Recognition of a bacterial DUF438 domain by a helical minibinder

A glutamate lies on a strand of the target, a bacterial DUF438 domain-containing protein, holding its charge beside aromatic and aliphatic side chains. A 93-residue minibinder approaches this site with its third and fourth helices and its C-terminal loop. All structures and binding effects described here are predicted by computation rather than measured.

Target sequence: MIENLSWSVLKSILNTLPLEITFVGEDDSVRYFSGSGRGIFPRDPSLIGMKVQDCHPASSRPAVNRLLDSFKNDRASFAESWMNKDGKKIYVRYAAVRSDDGRYLGCVETVQDITDIQKLQGEKRLD

Starting binder: MSEEEKEIAREVREQVELDLEEINEANKAEGLPPLSEKDKEDLREAFALVAEGKLDDYRDLLKKIMGGRFSVDAVKRAVAQVLSVANPGSLHN

Predicted structure:
């Protein structure tokens, strides 16, 4: 059952993941971000409800619009980038969120510190 | 300070000045007085805290200086834009 999971439990799951999540709806409005907003990319609660374009300086808006248009027009379903920030390797992924019949629902961004993941060697099992 | 950090700091200062212009314009549209030079200095201090990620300190300072003198929506846009410039790479390719 798709409703066997309350919103409060789902929110807790999202906040437990080692990812910072931001969701932008089909109308380009910021709908959700996980955690306290004090992570790798700080987010203030006043962001909720704003158009993502208004969250960026005018010079950045063409790139934002190209990414979102590529998702809306089915030219792409994800994009990724990575960078160095504050001595860490940061991995960012954008993905189109679509309904079962393929309708664009919005864009989810995940941000992850992969510094320690890059250093993993061998195998580790539980116990 | 790295060259990237120096460039970000410059871009933040430039964005803050653009945001002050937008707040001034929004004030006019909402029937609020134009920003005084003291208002601009207070807002620069507040947005510097935003750029540093010190959002609790920003909120505390804003409570002291706001007093209904600034467009709420324009200040919200400024916060988002300063965070974006200070932390490049989110939704930016």
């Amino acid at each position: 059952m798709i409703e066997n999971l309350s919103w409060s439990v789902l929110k807790s799951i999202l906040n437990t993941l080692p990812l910072e999540i931001t969701f932008v709806g089909e109308d380009d409005s910021v709908r959700y971000f996980s955690g306290s907003g004090r992570g790798i990319f700080p987010r203030d609660p006043s962001l909720i409800g704003m158009k993502v374009q208004d969250c960026h300086p005018a010079s950045s808006r063409p790139a934002v619009n190209r990414l979102l248009d590529s998702f809306k027009n089915d030219r792409a379903s994800f994009a990724e980038s990575w960078m160095n920030k504050d001595g860490k390797k940061i991995y960012v992924r954008y993905a189109a969120v679509r309904s079962d019949d393929g309708r664009y629902l919005g864009c989810v961004e995940t941000v992850q510190d992969i510094t320690d993941i890059q250093k993993l060697q061998g195998e580790k099992r539980l116990d | 300070m790295s060259e990237e950090e120096k460039e970000i700091a410059r871009e933040v200062r430039e964005q803050v000045e653009l945001d002050l212009e937008e707040i001034n314009e929004a004030n006019k549209a909402e029937g609020l007085p134009p920003l005084s030079e003291k208002d601009k200095e207070d807002l620069r201090e507040a947005f510097a805290l935003v750029a540093e990620g010190k959002l609790d300190d920003y909120r505390d300072l804003l409570k002291k200086i706001m007093g209904g003198r600034f467009s709420v929506d324009a200040v919200k846009r400024a916060v988002a834009q300063v965070l974006s410039v200070a932390n490049p790479g989110s939704l930016h390719n």

The glutamate, Glu109, joins target Arg43 in hydrogen bonding to binder Ser90. Each round makes several swaps in the reference, the best design so far, so no swap is judged alone. Swapped residues always belong to the binder.

Round 1 combines Leu55Met, Ala80Arg and Asn93Arg, and ranks far lower than the start. No reliable complex emerges. Ala80 originally rests against target Met50 and Cys55, where a long, charged side chain may be hard to accommodate.

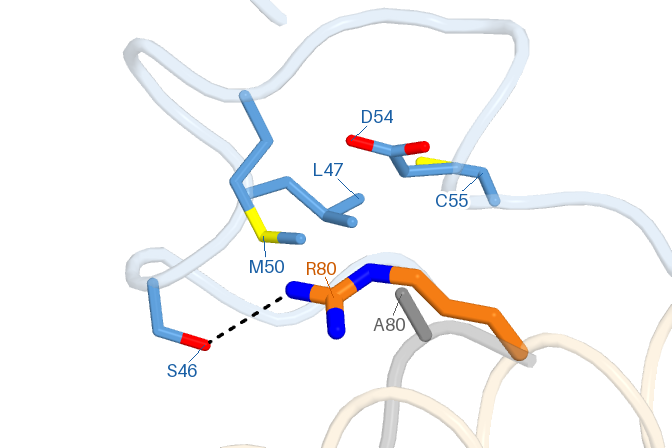
Ala80Arg near target Met50 and Cys55, with the old side chain gray, the new one orange and target residues blue. Dashes in these pictures mark polar contacts in a single prediction; a bond that most other predictions lack is treated as absent in the text.

Gln15Trp and Ser90Leu, in round 2, are predicted to diminish binding greatly. The binder's placement becomes uncertain. Leucine lacks the hydroxyl that links Ser90 to target Arg43 and Glu109, a plausible cost.

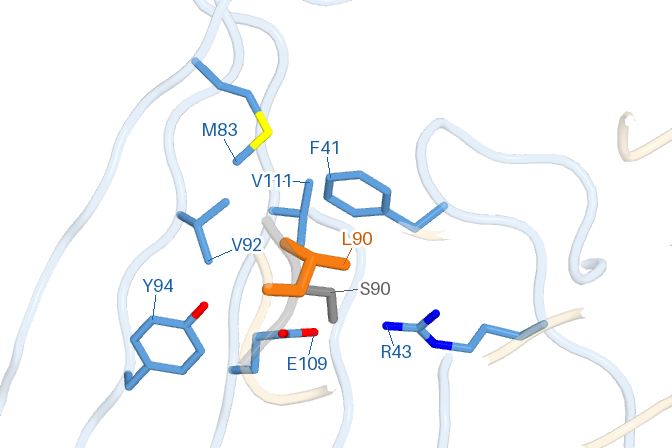
Ser90Leu beside target Phe41, Arg43 and Glu109.

Round 3 brings Arg59Gln, Leu83Met and His92Phe, and ranks higher, becoming the reference. Whereas histidine only grazes target Ser60, phenylalanine settles among target Thr22, Val24, Val52, Leu68, Tyr94, Cys107 and Glu109. Burying a ring in this largely nonpolar pocket is the likeliest benefit, though the other swaps may contribute. Gln59 trades a salt bridge to target Asp44 for a hydrogen bond, and binder Met83 reaches Asp44 while keeping target Pro42.

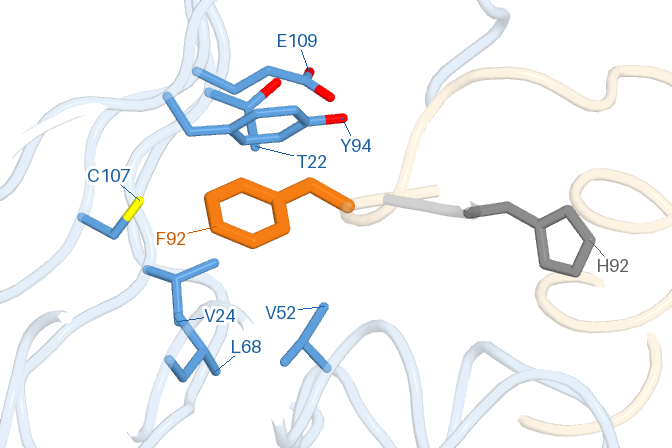
His92Phe among target Val24, Val52, Leu68 and Tyr94, with the old binder overlaid on the new pose.

With Phe92Asn and Asn93Tyr, round 4 is far inferior by the score. Asn92 hydrogen bonds to target Arg43 and gives up the pocket contacts. Tyr93 reaches target Val24 and Val52, apparently too little to replace them.

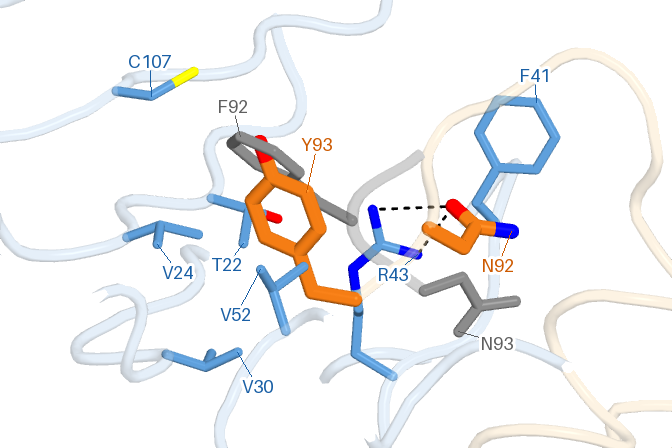
Phe92Asn and Asn93Tyr near target Val24, Arg43 and Val52.

Round 5, carrying Gln59Asn, Ser84Trp and Ser90Leu, is expected to give a weaker binder. The shorter Asn59 loses target Asp44, while Trp84 keeps a hydrogen bond to target His56 and adds packing. Leu90 gains target Val92 and Val111 but forfeits both serine hydrogen bonds, suggesting that extra nonpolar contact does not repay the lost polar links.

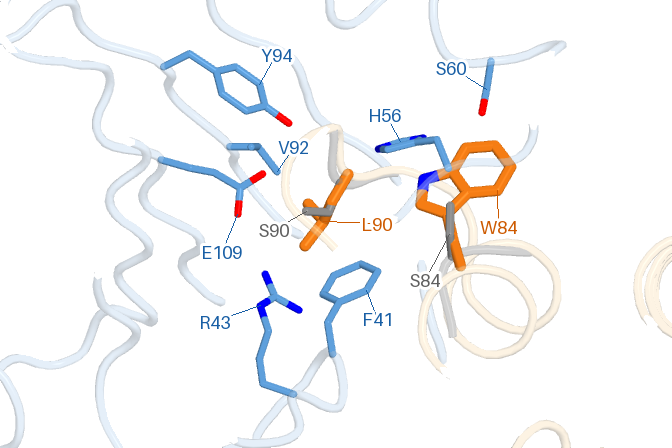
Ser90Leu and Ser84Trp with target Arg43, His56 and Glu109.

Asp56Asn, Ala80Gln and Phe92Val rank far lower in round 6. The salt bridge from Asp56 to target Arg38 becomes a hydrogen bond, and Gln80 adds one to target Ser46. The small Val92 loses target Leu68, Tyr94 and Cys107, probably leaving the pocket underfilled.

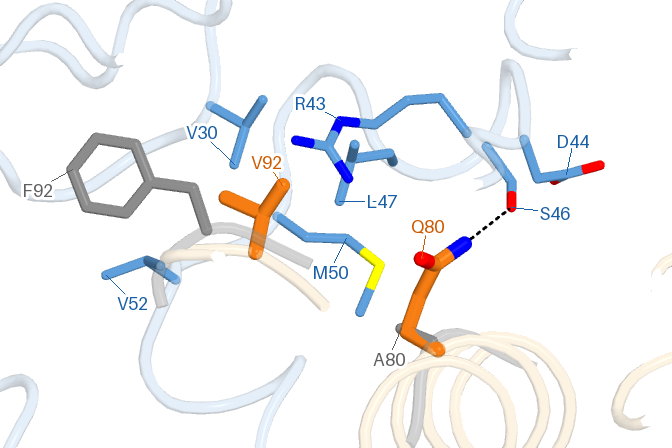
Phe92Val and Ala80Gln near target Ser46, Met50 and Val52.

Round 7 introduces Leu55Lys, Arg77Glu and Met83Phe, and is inferior by the score. Lys55 only skims the target, and Phe83 keeps the methionine's partners. Glu77 places a negative charge near target Asp54, so repulsion may be responsible.

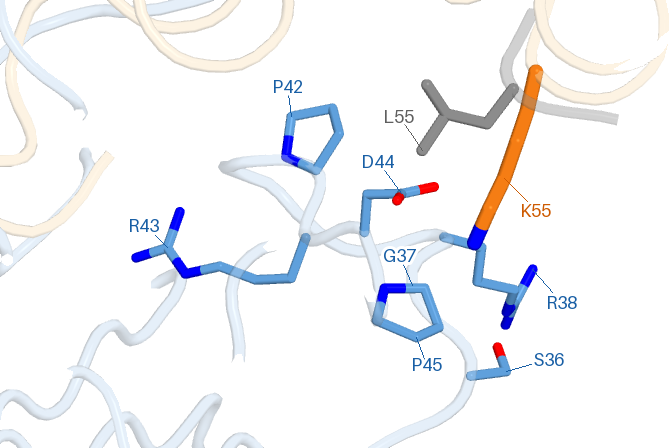
Leu55Lys beside target Arg43, Asp44 and Pro45.

In round 8, Val79Ala, Leu91Ile and Phe92His are predicted to diminish binding. Position 79 has no steady contact either way, and Ile91 loses target Ala63. His92 occupies the pocket and hydrogen bonds to the backbone of target Cys107, but misses Val52 and Leu68 there. A smaller, more polar ring seems a poorer match.

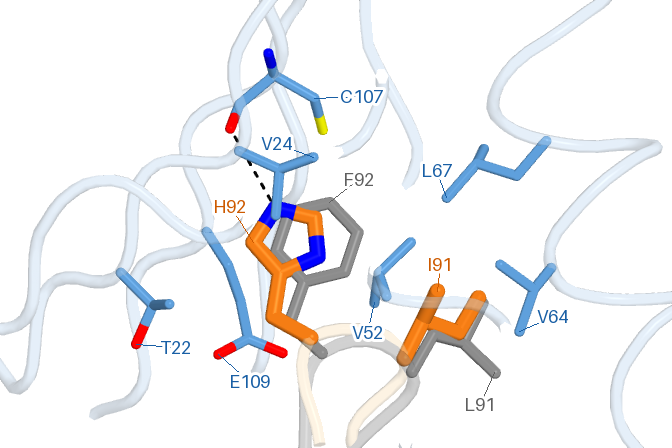
Phe92His and Leu91Ile among target Val24, Leu67 and Cys107.

Ser84Thr, Pro88Asn and Phe92Ile make up round 9, which ranks lower. Thr84 shifts its hydrogen bond from target His56 to the Cys55 backbone, and Asn88 remains peripheral. Ile92 keeps much of the pocket but no longer packs against target Thr22 or Glu109. Binder Ser90 also loses its bond to Glu109, which may add to the cost.

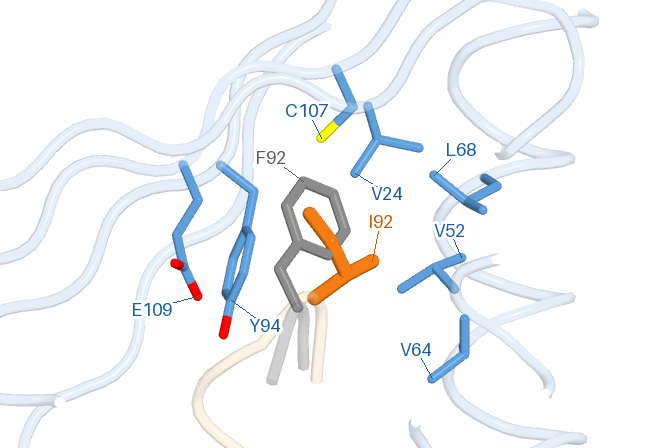
Phe92Ile among target Val24, Val52, Leu68 and Tyr94.

Round 10 joins Ala80Asp, Ser90Ile and Leu91Pro, and a much weaker binder is expected. No dependable pose is found. In the reference, Leu91 lies against target Ala63, Val64 and Leu67 while its backbone hydrogen bonds to target His56 and Tyr94. Proline, rigid and lacking an amide hydrogen, could disrupt that arrangement.

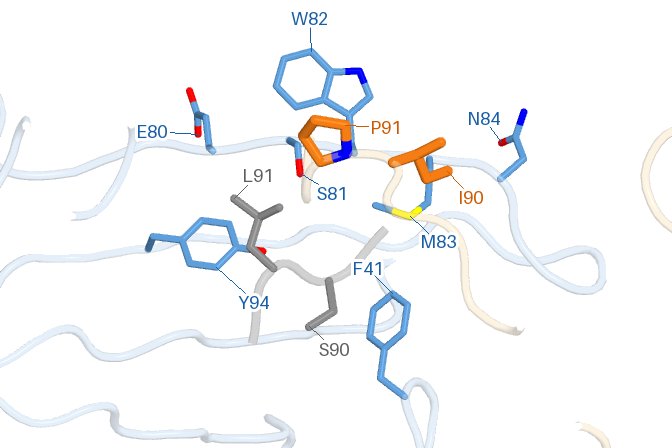
Leu91Pro and Ser90Ile overlaid on the earlier pose, near target Phe41, Met83 and Tyr94.

Asp19Gln and Lys28Val, in round 11, are superior by the score and pass into the reference. Neither first-helix position touches the target steadily, before or after. Binder Gln81 gains contact with target Cys55, but the contacts offer no direct explanation.

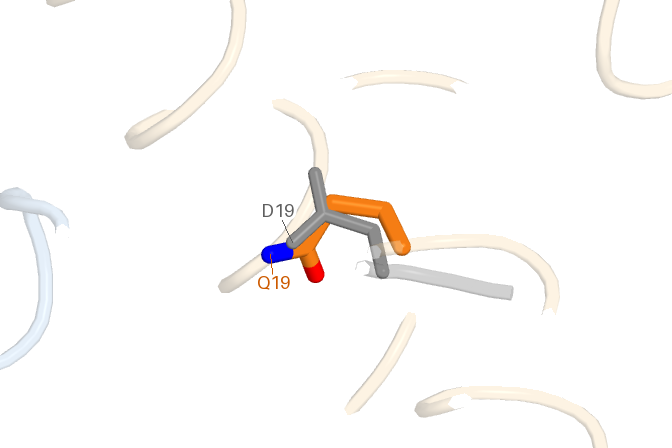
Asp19Gln, with no target residue near enough to draw.

Round 12 makes Val50Ala, Glu52Asp and Val79Ser, which are predicted to boost binding and are carried forward. The first two, in the second helix, have no steady target partner, and Ser79 gives up a marginal approach to target Asp44 and Ser46. The interface does not account for the gain.

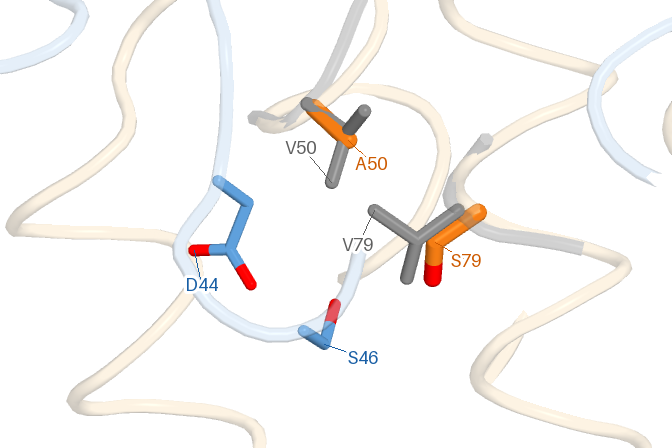
Val79Ser and Val50Ala, with target Asp44 and Ser46.

With Asp56Phe, Lys76Arg and Pro88Ile, round 13 ranks far lower than this new reference. Arg76 gains hydrogen bonds to the target backbone at Ser46 and Ile48, while Phe56 and Ile88 find no lasting partner. Losing the salt bridge to target Arg38, and the bond from binder Ser90 to target Glu109, may outweigh the additions.

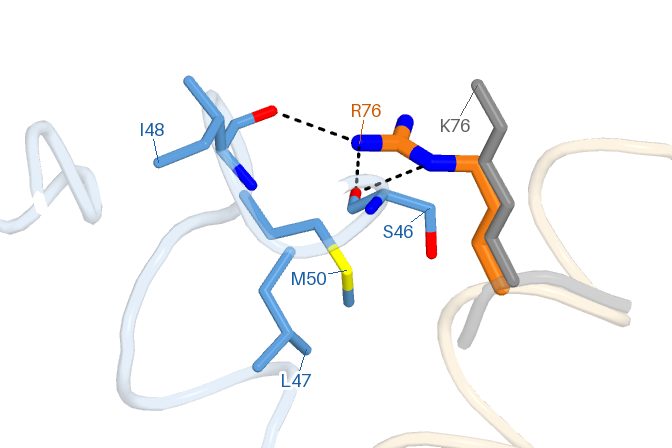
Lys76Arg near target Ser46, Ile48 and Met50.

Round 14 applies Leu55Arg, Arg77Tyr and Leu91Glu, and is far inferior by the score. The binder cannot be placed with confidence. Glutamate would bring a charge to the nonpolar target patch around Val64 and Leu67, a likely penalty.

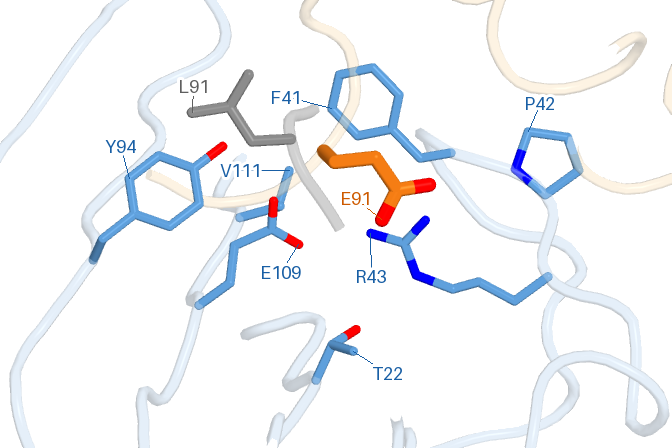
Leu91Glu overlaid on the earlier pose, near target Arg43, Tyr94 and Glu109.

Lys76Leu and Met83Tyr are expected to make a much weaker binder in round 15. Leu76 still meets target Ser46, and Tyr83 presses on target Asp44, which methionine only brushes in the current reference. Binder Asn87 loses its hydrogen bond to target Lys85, but such modest shifts hardly explain so large a drop.

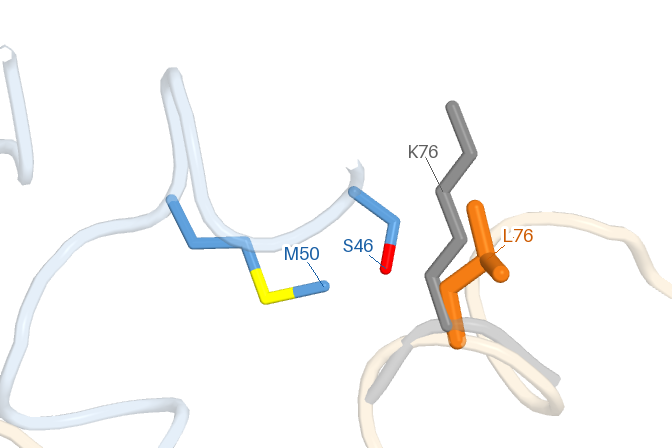
Lys76Leu beside target Ser46 and Met50.

In round 16, Gln81Arg, Pro88Lys and Phe92Val rank far lower. Arg81 keeps its bond to the backbone of target Asp54 but approaches the like charge of target Arg61, and Lys88 stays marginal. Val92 again loses most pocket contacts, consistent with a need for more bulk.

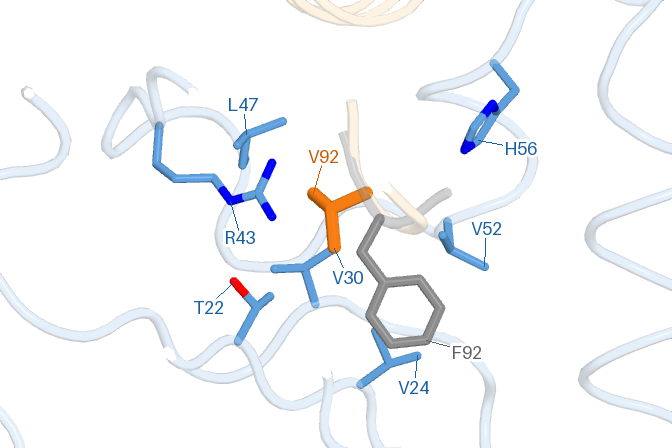
Phe92Val near target Thr22, Val30, Arg43 and Leu47.

Round 17, with Gln15Ile, Gly89Val and Asn93Val, is predicted to diminish binding sharply. Contacts at positions 15 and 93 change little. Val89 gains packing against target Phe41 and Met83, yet binder Leu91 loses target Ala63 and Leu67. Glycine may permit the loop shape that seats this leucine.

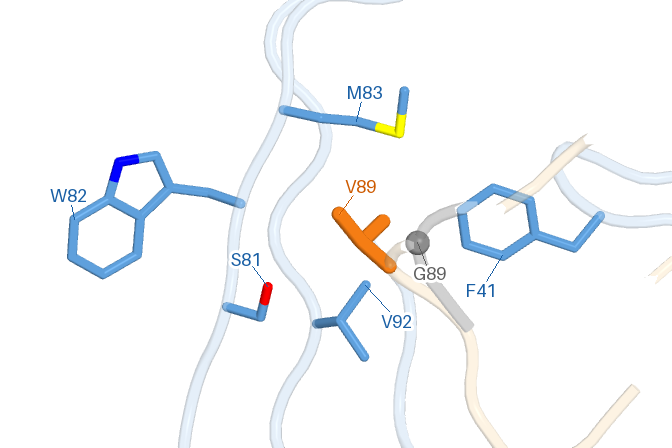
Gly89Val beside target Phe41 and Met83.

Tyr58Arg and Ala80Phe leave round 18 far inferior by the score. Arg58 has no steady partner. Phe80 extends to target Asp44, Ser46 and Leu47, while binder Gln59 loses its bond to Asp44 and binder Arg77 leaves target Met50. The ring seems to gain contact at its neighbors' expense.

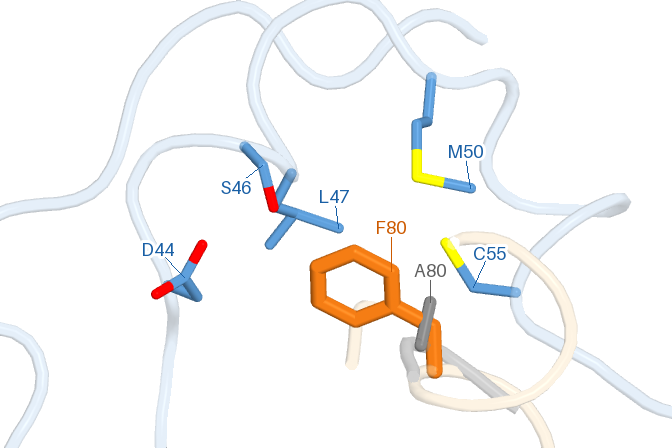
Ala80Phe among target Asp44, Leu47, Met50 and Cys55.

Round 19 combines Leu55Tyr, Ser90Gln and Leu91Ile, and ranks far lower. Tyr55 adds hydrogen bonds to target Arg43 and Asp44. Gln90 keeps target Glu109 but loses Arg43, and Ile91 again misses target Ala63, suggesting that the loop's fit matters more than the added bonds.

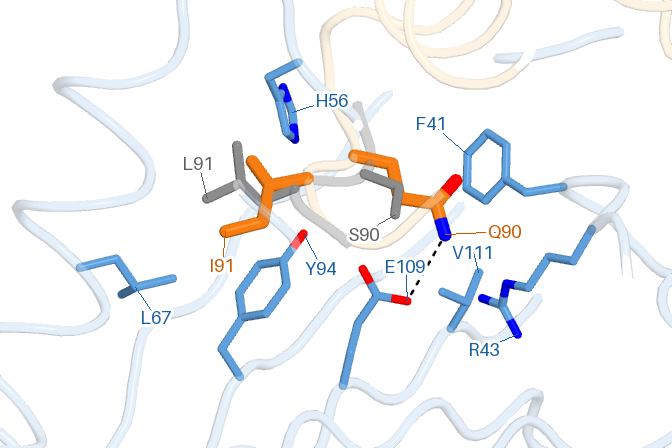
Leu91Ile and Ser90Gln with target Arg43, Leu67, Tyr94 and Glu109.

The best design is the reference from round 12, which ranks far higher than the start and has a confidently predicted interface. It carries Asp19Gln, Lys28Val, Val50Ala, Glu52Asp, Arg59Gln, Val79Ser, Leu83Met and His92Phe.

Final binder: MSEEEKEIAREVREQVELQLEEINEANVAEGLPPLSEKDKEDLREAFALAADGKLDDYQDLLKKIMGGRFSVDAVKRASAQVMSVANPGSLFN

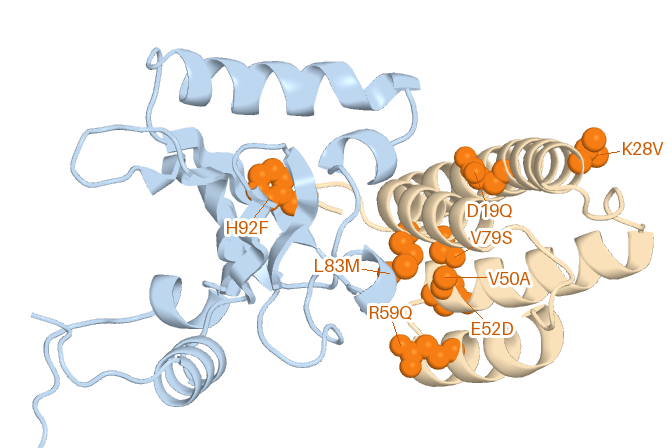
The final complex, with the target pale blue, the binder pale orange and side chains that differ from the start as orange spheres.

Although the swaps come in groups, the predictions consistently favor three neighboring residues in the binder's loop. Ser90 offers a small hydroxyl to target Arg43 and Glu109, Leu91 covers target Ala63, Val64, Leu67 and Tyr94, and Phe92 fills the target pocket around Val24, Val52 and Leu68 with a nonpolar ring. In support, they favor a flexible Gly89, a small Ala80 against target Met50 and Cys55, an acidic Asp56 opposite target Arg38, and polar Gln59, Gln81, Ser84 and Asn87 for hydrogen bonds. They disfavor designs with smaller or polar residues at binder position 92, larger ones at 80 or 90, any tested replacement of Leu91, or like charges beside target Asp54 and Arg61. Added contacts tend not to help when they displace existing ones, whereas swaps away from the interface can improve predicted binding.